Interviewer: Which surface does the binder cover? The target is a bacterial putative zinc ribbon domain-containing protein: MLLFAVLSIVAMEYNSCQSCGIPFDRAAGKGTNADGTANNMYCSYCFTNGAFVQPDWTAEDMRQYANKKLQQKGIPSFLADMLTSGIPKLERWNPKSQD

The starting nanobody is: EVQLQASGGGLVQAGGSLRLSCAASGRTSGIAITAWFRQAPGKEREFVTAINLNDGSTSYTDSVKGRFTISRDNAKNTVYLEMNSLKPEDTAVYYCATFVIPGSDSEPGRGYREYWGQGTQVTVSS

Folding the sequences together gives this model.
């Protein structure tokens, strides 16, 4: 199965925030670019008006934030710890996806 | 897309046993954790137990420790919940859920995902 360049462009669309890992269909939705259009990589808790809400955060700061959010939905702390363990690999925190 | 089919519920007398199944199909390669939650009438959904599908480690809420056992059959993409010494307080709809941990390299563009089954009713009569 071979993909054309057009299909590759479509396949790059994200289903979850690449800063905190929250699915776009669950949180406050997509964030906003500087021109007011929807951002397809980051959610509204992480990204607004073309900038990160917490620009100085590290991946660990984001892990703790996401952990708290998962616990607020009824996920116990140990499960929230496991579910957030991959946050450092998301595009915002990955060296090749520098903001 | 992951589809979950939860089954095995039913009516049982207090002290009895049931075995629930959670069969996963579809895009299952990135699933890291399967958990059971339950929701009794008029109450919020609560965590029951979870298993890490990679290392087999398990966790249980205090009220079910020693009575419930979660296990997996990787060949069948199925997770089981063996419930023993059932009490009327265990009466609930039991939901299985599976989770993809964000940052997985096996599924490009696929961050955190959670998938939920439809639930299976467990009723424990006194």
């Amino acid at each position: 199965m071979l993909l054309f360049a057009v299909l590759s462009i479509v396949a790059m669309e994200y289903n979850s925030c690449q800063s905190c890992g929250i699915p776009f269909d669950r949180a406050a939705g997509k964030g906003t670019n500087a021109d007011g259009t929807a951002n397809n990589m980051y959610c509204s808790y992480c990204f607004t008006n073309g900038a990160f809400v917490q620009p100085d955060w590290t991946a660990e700061d984001m892990r703790q934030y996401a952990n708290k959010k998962l616990q607020q939905k009824g996920i116990p702390s140990f499960l929230a710890d496991m579910l957030t363990s991959g946050i450092p690999k998301l595009e915002r925190w990955n060296p090749k996806s520098q903001d | 897309e992951v589809q979950l089919q939860a089954s095995g519920g039913g009516l049982v007398q207090a002290g009895g046993s049931l075995r629930l199944s959670c069969a996963a199909s579809g895009r299952t390669s990135g699933i890291a954790i399967t958990a059971w939650f339950r929701q009794a009438p008029g109450k919020e959904r609560e965590f029951v137990t979870a298993i890490n599908l990679n290392d087999g480690s398990t966790s249980y809420t205090d009220s079910v420790k020693g009575r419930f056992t979660i296990s997996r059959d990787n060949a069948k993409n199925t997770v089981y919940l063996e419930m023993n010494s059932l009490k009327p307080e265990d009466t609930a709809v039991y939901y299985c859920a599976t989770f993809v941990i964000p940052g997985s390299d096996s599924e490009p563009g696929r961050g955190y995902r959670e998938y939920w089954g439809q639930g299976t009713q467990v009723t424990v009569s006194s």

Designer: It covers a greasy, largely helical patch. With each chain numbered sequentially, the binder's framework residues Phe37 and Phe47, with Ser59 of CDR2, lie against the target's Ile75, Pro76, Phe78 and Leu79. Ile33 of CDR1 meets Leu79 and Met82, while Phe99, Ile101 and Tyr112 of CDR3 gather around Leu83. At the rim, the binder's Arg113 and Glu114 form salt bridges with Asp25 and Lys73. All structures and changes in binding here come from computer prediction, with nothing measured at the bench.

Interviewer: Taking that design as the baseline, what does glycine 103 to threonine do?

Designer: The candidate scores below the baseline. Gly103, in CDR3, just brushes the target's Gly86, Lys89 and Leu90. Threonine keeps no lasting contact, and the binder sits differently. Glycine may allow a backbone shape that a branched residue resists.

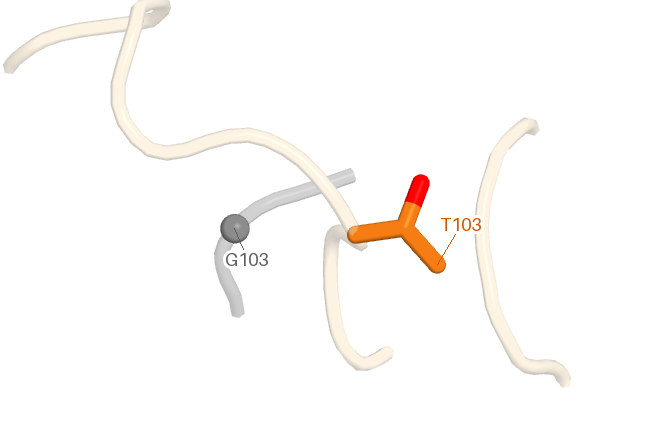
Glycine 103 to threonine, with the old residue in gray and the new in orange; target residues, blue elsewhere, are too distant to appear. The close-ups each come from a single predicted structure, whose polar contacts are dashed; the discussion ignores those that don't recur across predictions.

Interviewer: What about glycine 103 to aspartate, glycine 109 to threonine and glycine 111 to asparagine together?

Designer: This is expected to be a far weaker binder. Gly109 and Gly111, also in CDR3, lightly touch the target's Asn15 and Ser16, and the candidate has no reliable placement. Losing so many glycines could restrict the loop, but no single replacement can be blamed.

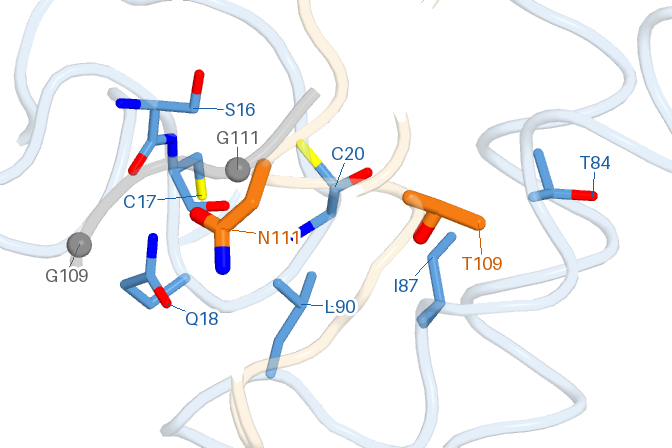
Glycine 109 to threonine and glycine 111 to asparagine, overlaid near the target's Ser16, Gln18 and Leu90.

Interviewer: And serine 59 to isoleucine, with glycine 103 to glutamine and glycine 109 to serine?

Designer: It scores far below the baseline. Isoleucine might seem a good partner for the target's Phe78, where Ser59 rests, but the binding position becomes too uncertain to tell which change does the harm.

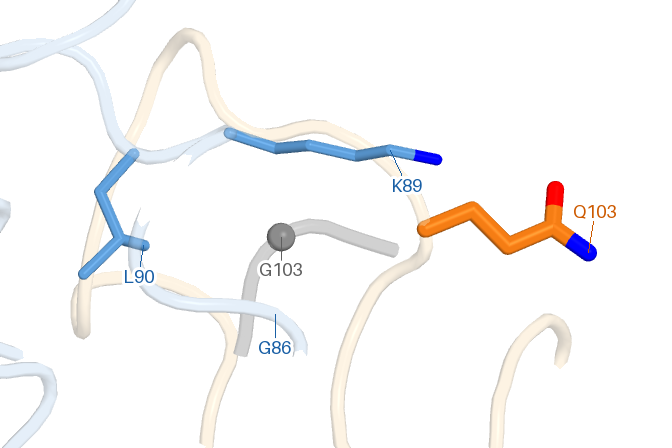
Glycine 103 to glutamine, overlaid near the target's Gly86, Lys89 and Leu90.

Interviewer: How does glycine 103 to glutamate fare alone?

Designer: A much weaker binder is expected. The target's nearby Lys89 could in principle pair with an acid, yet no dependable arrangement emerges. An opposite charge nearby does not guarantee that a side chain fits.

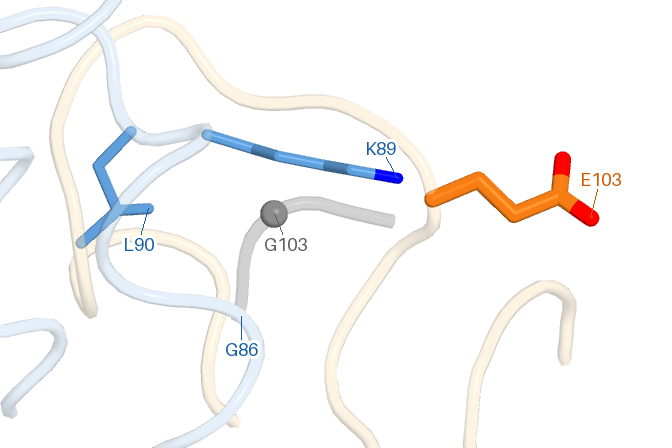
Glycine 103 to glutamate, overlaid near the target's Gly86, Lys89 and Leu90.

Interviewer: Suppose we combine isoleucine 33 to threonine, asparagine 52 to aspartate and glycine 103 to serine.

Designer: That scores about level with the baseline, which stays. Thr33 still rests on the target's Leu79 and Met82, while position 52 in CDR2 loses its faint touch on Met82 and Ser103 holds nothing steadily. The binder shifts, bringing its Ala50 onto Phe78, Phe99 onto Leu79 and Ile101 onto Met82, but breaking Glu114's salt bridge to Lys73. Gains and losses may cancel.

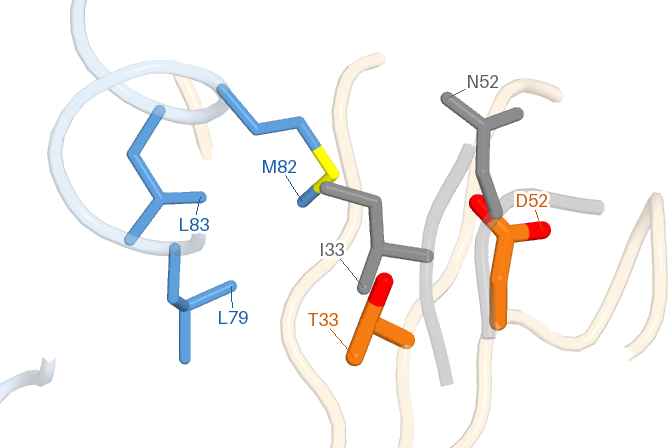
Isoleucine 33 to threonine and asparagine 52 to aspartate, with the target's Leu79, Met82 and Leu83.

Interviewer: What happens with proline 102 to serine, glycine 109 to aspartate and tyrosine 112 to lysine?

Designer: The score falls far below the baseline, with no trustworthy placement. Lysine puts a charge where Tyr112 covers the target's Leu83, and serine loosens the backbone where Pro102 skims Gly21, Leu83 and Gly86. Either could hurt, as could the aspartate.

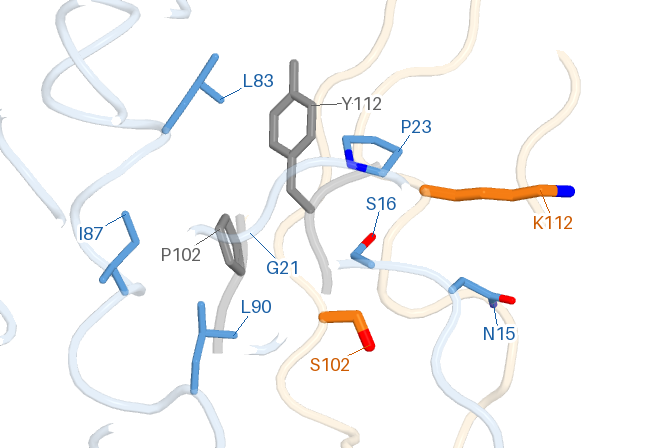
Tyrosine 112 to lysine and proline 102 to serine, overlaid near the target's Gly21, Pro23 and Leu83.

Interviewer: And proline 102 to valine by itself?

Designer: It is expected to be a weaker binder, and its position is uncertain. Valine has similar size and greasiness, so proline's light contacts may matter less than the way its ring constrains CDR3.

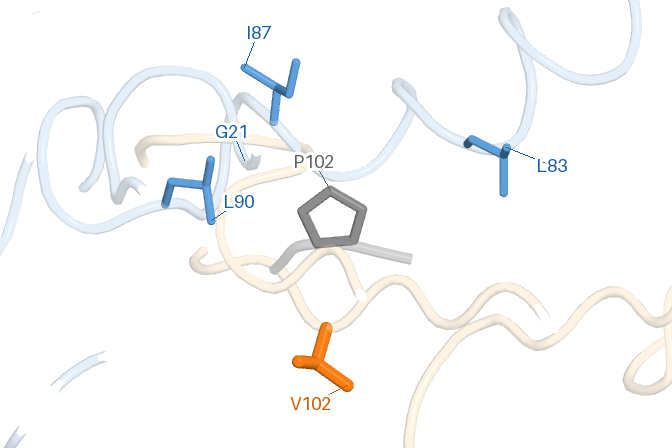
Proline 102 to valine, overlaid near the target's Gly21, Leu83, Ile87 and Leu90.

Interviewer: What does glycine 103 to valine give?

Designer: A candidate scoring far below the baseline, without a settled place on the target. Valine branches close to the backbone, like threonine, and may strain this loop despite having the target's greasy Leu90 nearby.

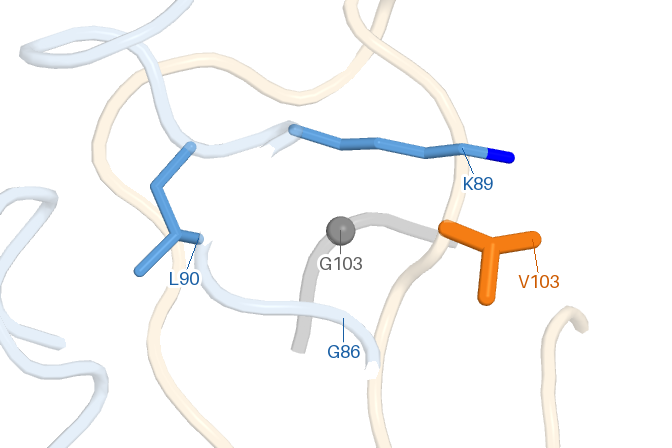
Glycine 103 to valine, overlaid near the target's Gly86, Lys89 and Leu90.

Interviewer: How about serine 59 to threonine, arginine 113 to glutamine and glutamate 114 to aspartate?

Designer: Expected binding is essentially unchanged, so the baseline stands. Thr59 keeps the contact with the target's Phe78. Gln113 gives up the salt bridge to Asp25, while Asp114 trades Lys73 for Arg26, making a salt bridge and a backbone hydrogen bond. The binder's Phe99 also gains Leu79, and Gly109's backbone bonds to Gln18. The rim's charge pairs appear negotiable.

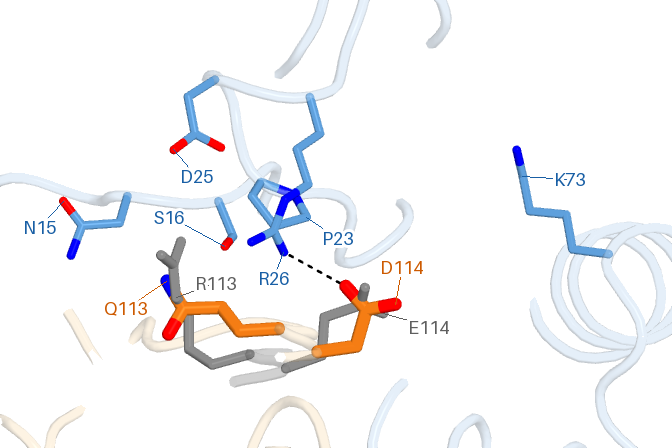
Arginine 113 to glutamine and glutamate 114 to aspartate, with the target's Asp25, Arg26 and Lys73.

Interviewer: And proline 102 to tyrosine?

Designer: This one scores far below the baseline, and where it sits is unclear. Tyrosine removes proline's backbone constraint and adds bulk near the target's Gly21 and Leu83, which may explain why it fares worse than valine.

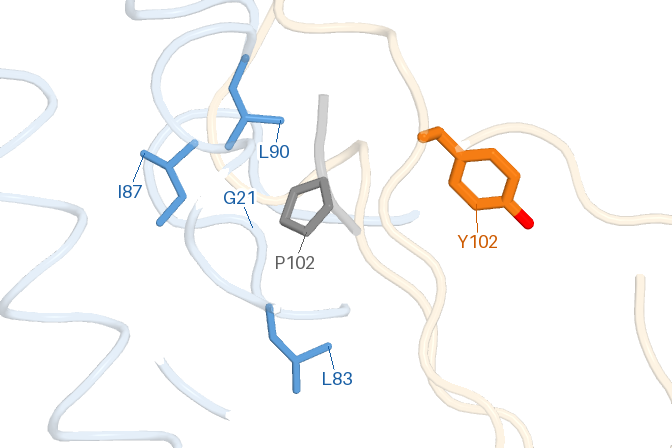
Proline 102 to tyrosine, overlaid near the target's Gly21, Leu83, Ile87 and Leu90.

Interviewer: What of glycine 103 to serine, glycine 109 to serine and tyrosine 112 to valine?

Designer: They are expected to make a far weaker binder, with no convincing placement. Valine may be too short to cover the target's Leu83 as tyrosine does, though the serines cloud that reading.

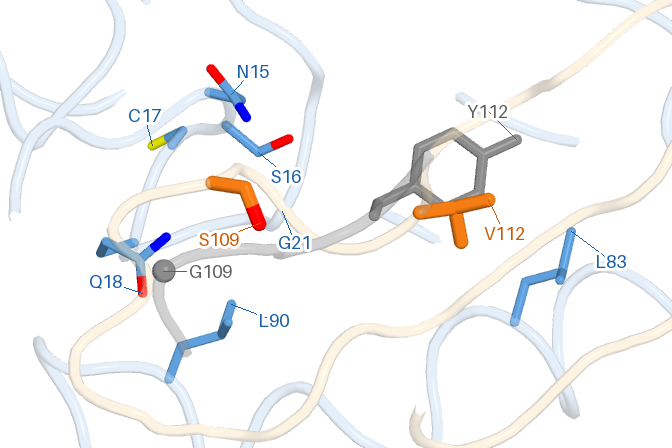
Tyrosine 112 to valine and glycine 109 to serine, overlaid near the target's Asn15, Ser16 and Leu83.

Interviewer: And isoleucine 33 to proline, glycine 103 to serine and glutamate 114 to alanine?

Designer: The combination scores far below the baseline and cannot be placed reliably. Proline could distort the backbone facing the target's Leu79 and Met82, and alanine cannot pair with Lys73. An earlier candidate tolerates both Ser103 and the loss of that bridge, so proline is the likeliest suspect, though untested alone.

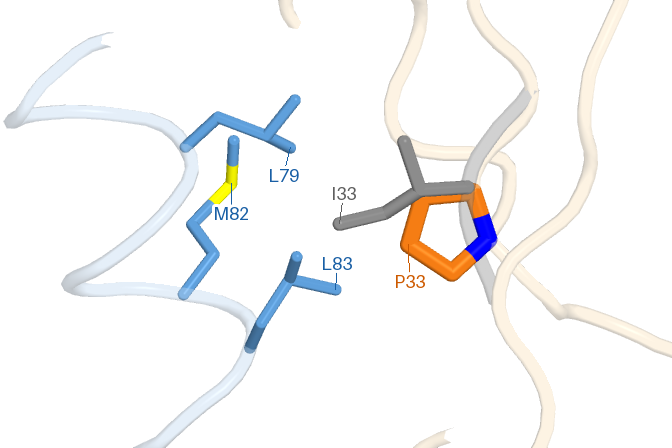
Isoleucine 33 to proline, overlaid near the target's Leu79, Met82 and Leu83.

Interviewer: What does glycine 109 to serine do alone?

Designer: It scores above the baseline and becomes the new one. Where glycine merely grazes the target's Asn15, Ser109 forms backbone-to-backbone hydrogen bonds with Asn15 and Ser16. Since the bonds use its main chain, serine may help by settling the loop's shape. The earlier candidates containing it presumably suffer from their accompanying replacements.

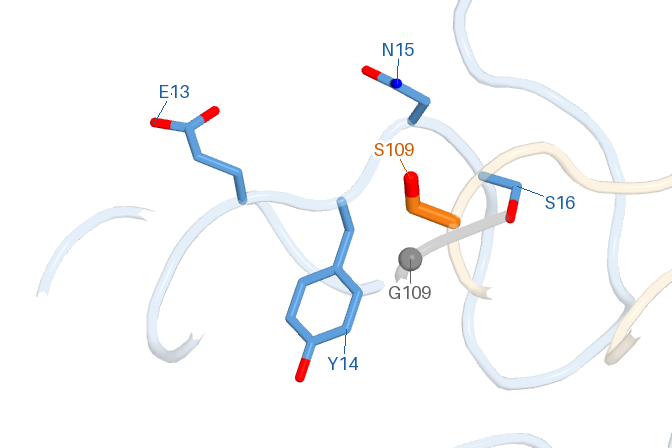
Glycine 109 to serine, with the target's Glu13, Tyr14, Asn15 and Ser16.

Interviewer: From there, what about arginine 110 to glutamine?

Designer: The expectation is a weaker binder. Arg110, in CDR3, brushes the target's Ser16 and Pro23, and glutamine reaches only Ser16. Neighbouring Ser109 also loses its bond to Ser16's backbone, which may account for the drop.

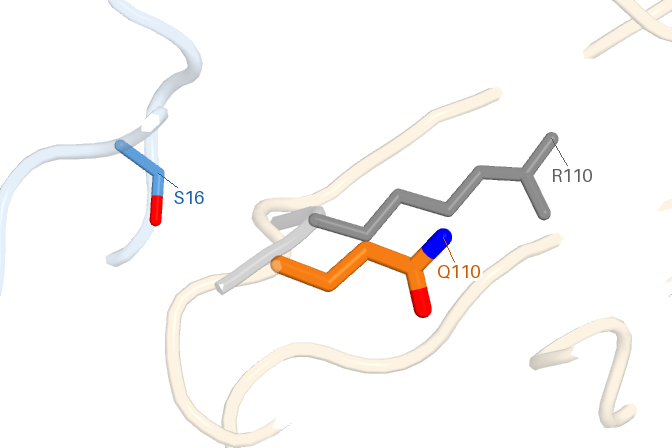
Arginine 110 to glutamine, with the target's Ser16.

Interviewer: And glycine 103 to threonine, proline 108 to arginine and arginine 110 to glutamine together?

Designer: This is expected to be a stronger binder, and all three join Ser109 in the baseline. The binder shifts. Thr103 has no steady partner, but Arg108 lies against the target's Lys89, where proline had no lasting contact. Both are positive, so this is packing rather than charge attraction. Gln110 hydrogen-bonds to Asn15's backbone and, through its own backbone, to Ser16, while Ser109 loses its bonds there. The binder's Ile101 gains Met82, Tyr112 gains Pro23 and Arg113 gains Asn15.

Thr103 and Gln110 each score below their baselines alone, so their effects seem to depend on the surrounding loop. Arg108 is never tested separately, so the credit belongs to the combination.

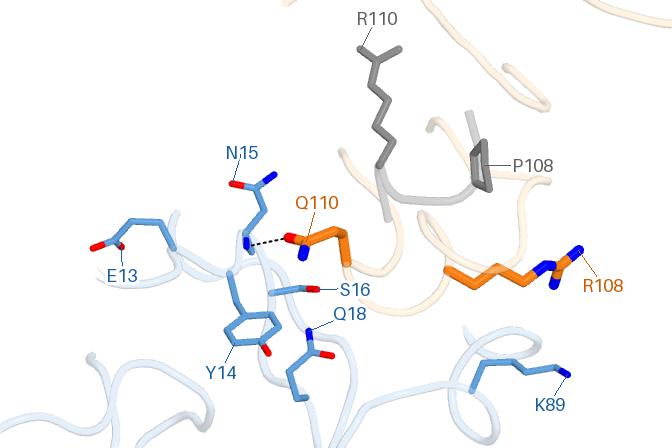
Arginine 110 to glutamine and proline 108 to arginine, with the target's Asn15, Ser16, Gln18 and Lys89.

Interviewer: How does phenylalanine 99 to valine compare?

Designer: It scores far below the baseline. Phe99 now spans the target's Ile75, Leu79 and Leu83, and with valine no credible placement remains. Being hydrophobic is apparently insufficient here without the ring's size and reach.

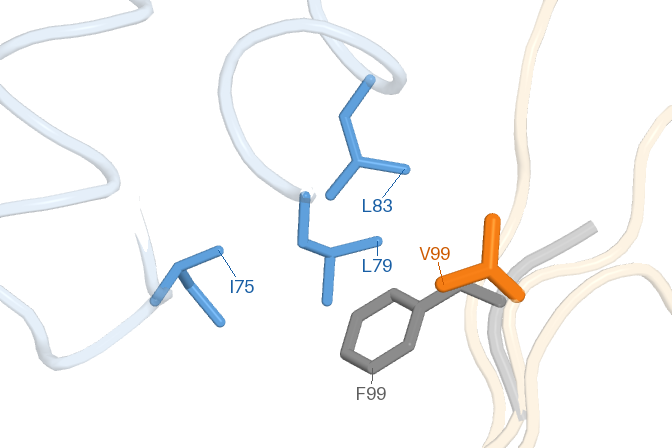
Phenylalanine 99 to valine, overlaid near the target's Ile75, Leu79 and Leu83.

Interviewer: And glycine 111 to asparagine?

Designer: It is expected to be a weaker binder. Glycine only skims the target's Ser16 and Leu90, whereas asparagine presses against Gly21 and hydrogen-bonds to its backbone. The binder's Arg108 even gains a salt bridge to Glu91, and Ser109 meets Tyr14. These contacts do not explain the decline.

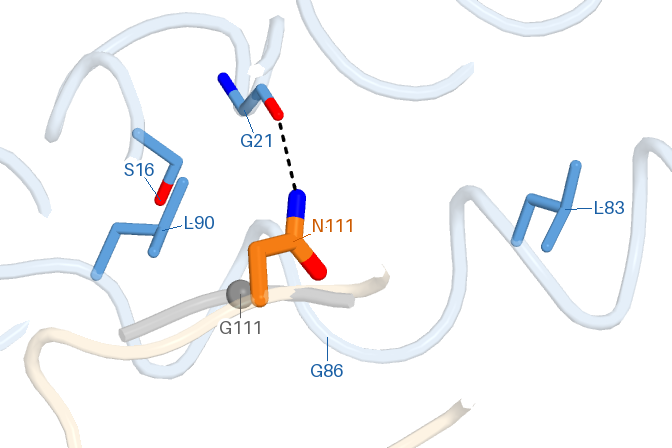
Glycine 111 to asparagine, with the target's Ser16, Gly21, Leu83 and Leu90.

Interviewer: Which design comes out best overall?

Designer: The one carrying Thr103, Arg108, Ser109 and Gln110: EVQLQASGGGLVQAGGSLRLSCAASGRTSGIAITAWFRQAPGKEREFVTAINLNDGSTSYTDSVKGRFTISRDNAKNTVYLEMNSLKPEDTAVYYCATFVIPTSDSERSQGYREYWGQGTQVTVSS

It scores far above the start, although its predicted interface is only moderately certain.

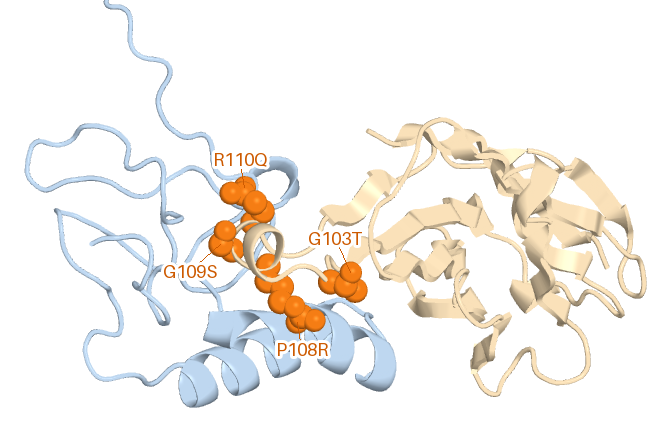
The final complex, with the target pale blue, the binder pale orange and the changed side chains as orange spheres.

Interviewer: So what does this target want from a binder?

Designer: The predictions favor broad hydrophobic cover from its Ile75 to Leu83. The binder supplies aromatic rings at 37, 47, 99 and 112, with Ile101 alongside, and the evidence is clearest for Phe99. Isoleucine or threonine appears acceptable at 33, as does serine or threonine at 59.

Along the target's Asn15, Ser16 and Gln18, they favor a loop offering hydrogen bonds, here from Gln110 and Ser109's backbone, with Arg108 resting on Lys89. An acid at 114 can pair with the target's Arg26, though the binder's Arg45 brings a like charge close to it.

They favor keeping Pro102 and Gly111, and disfavor shrinking Phe99 or putting glutamate or valine at 103. Candidates that replace Tyr112 or put proline at 33 also score poorly, though always alongside other changes. Within CDR3, combinations need judging as a whole, because extra contacts alone do not ensure stronger predicted binding.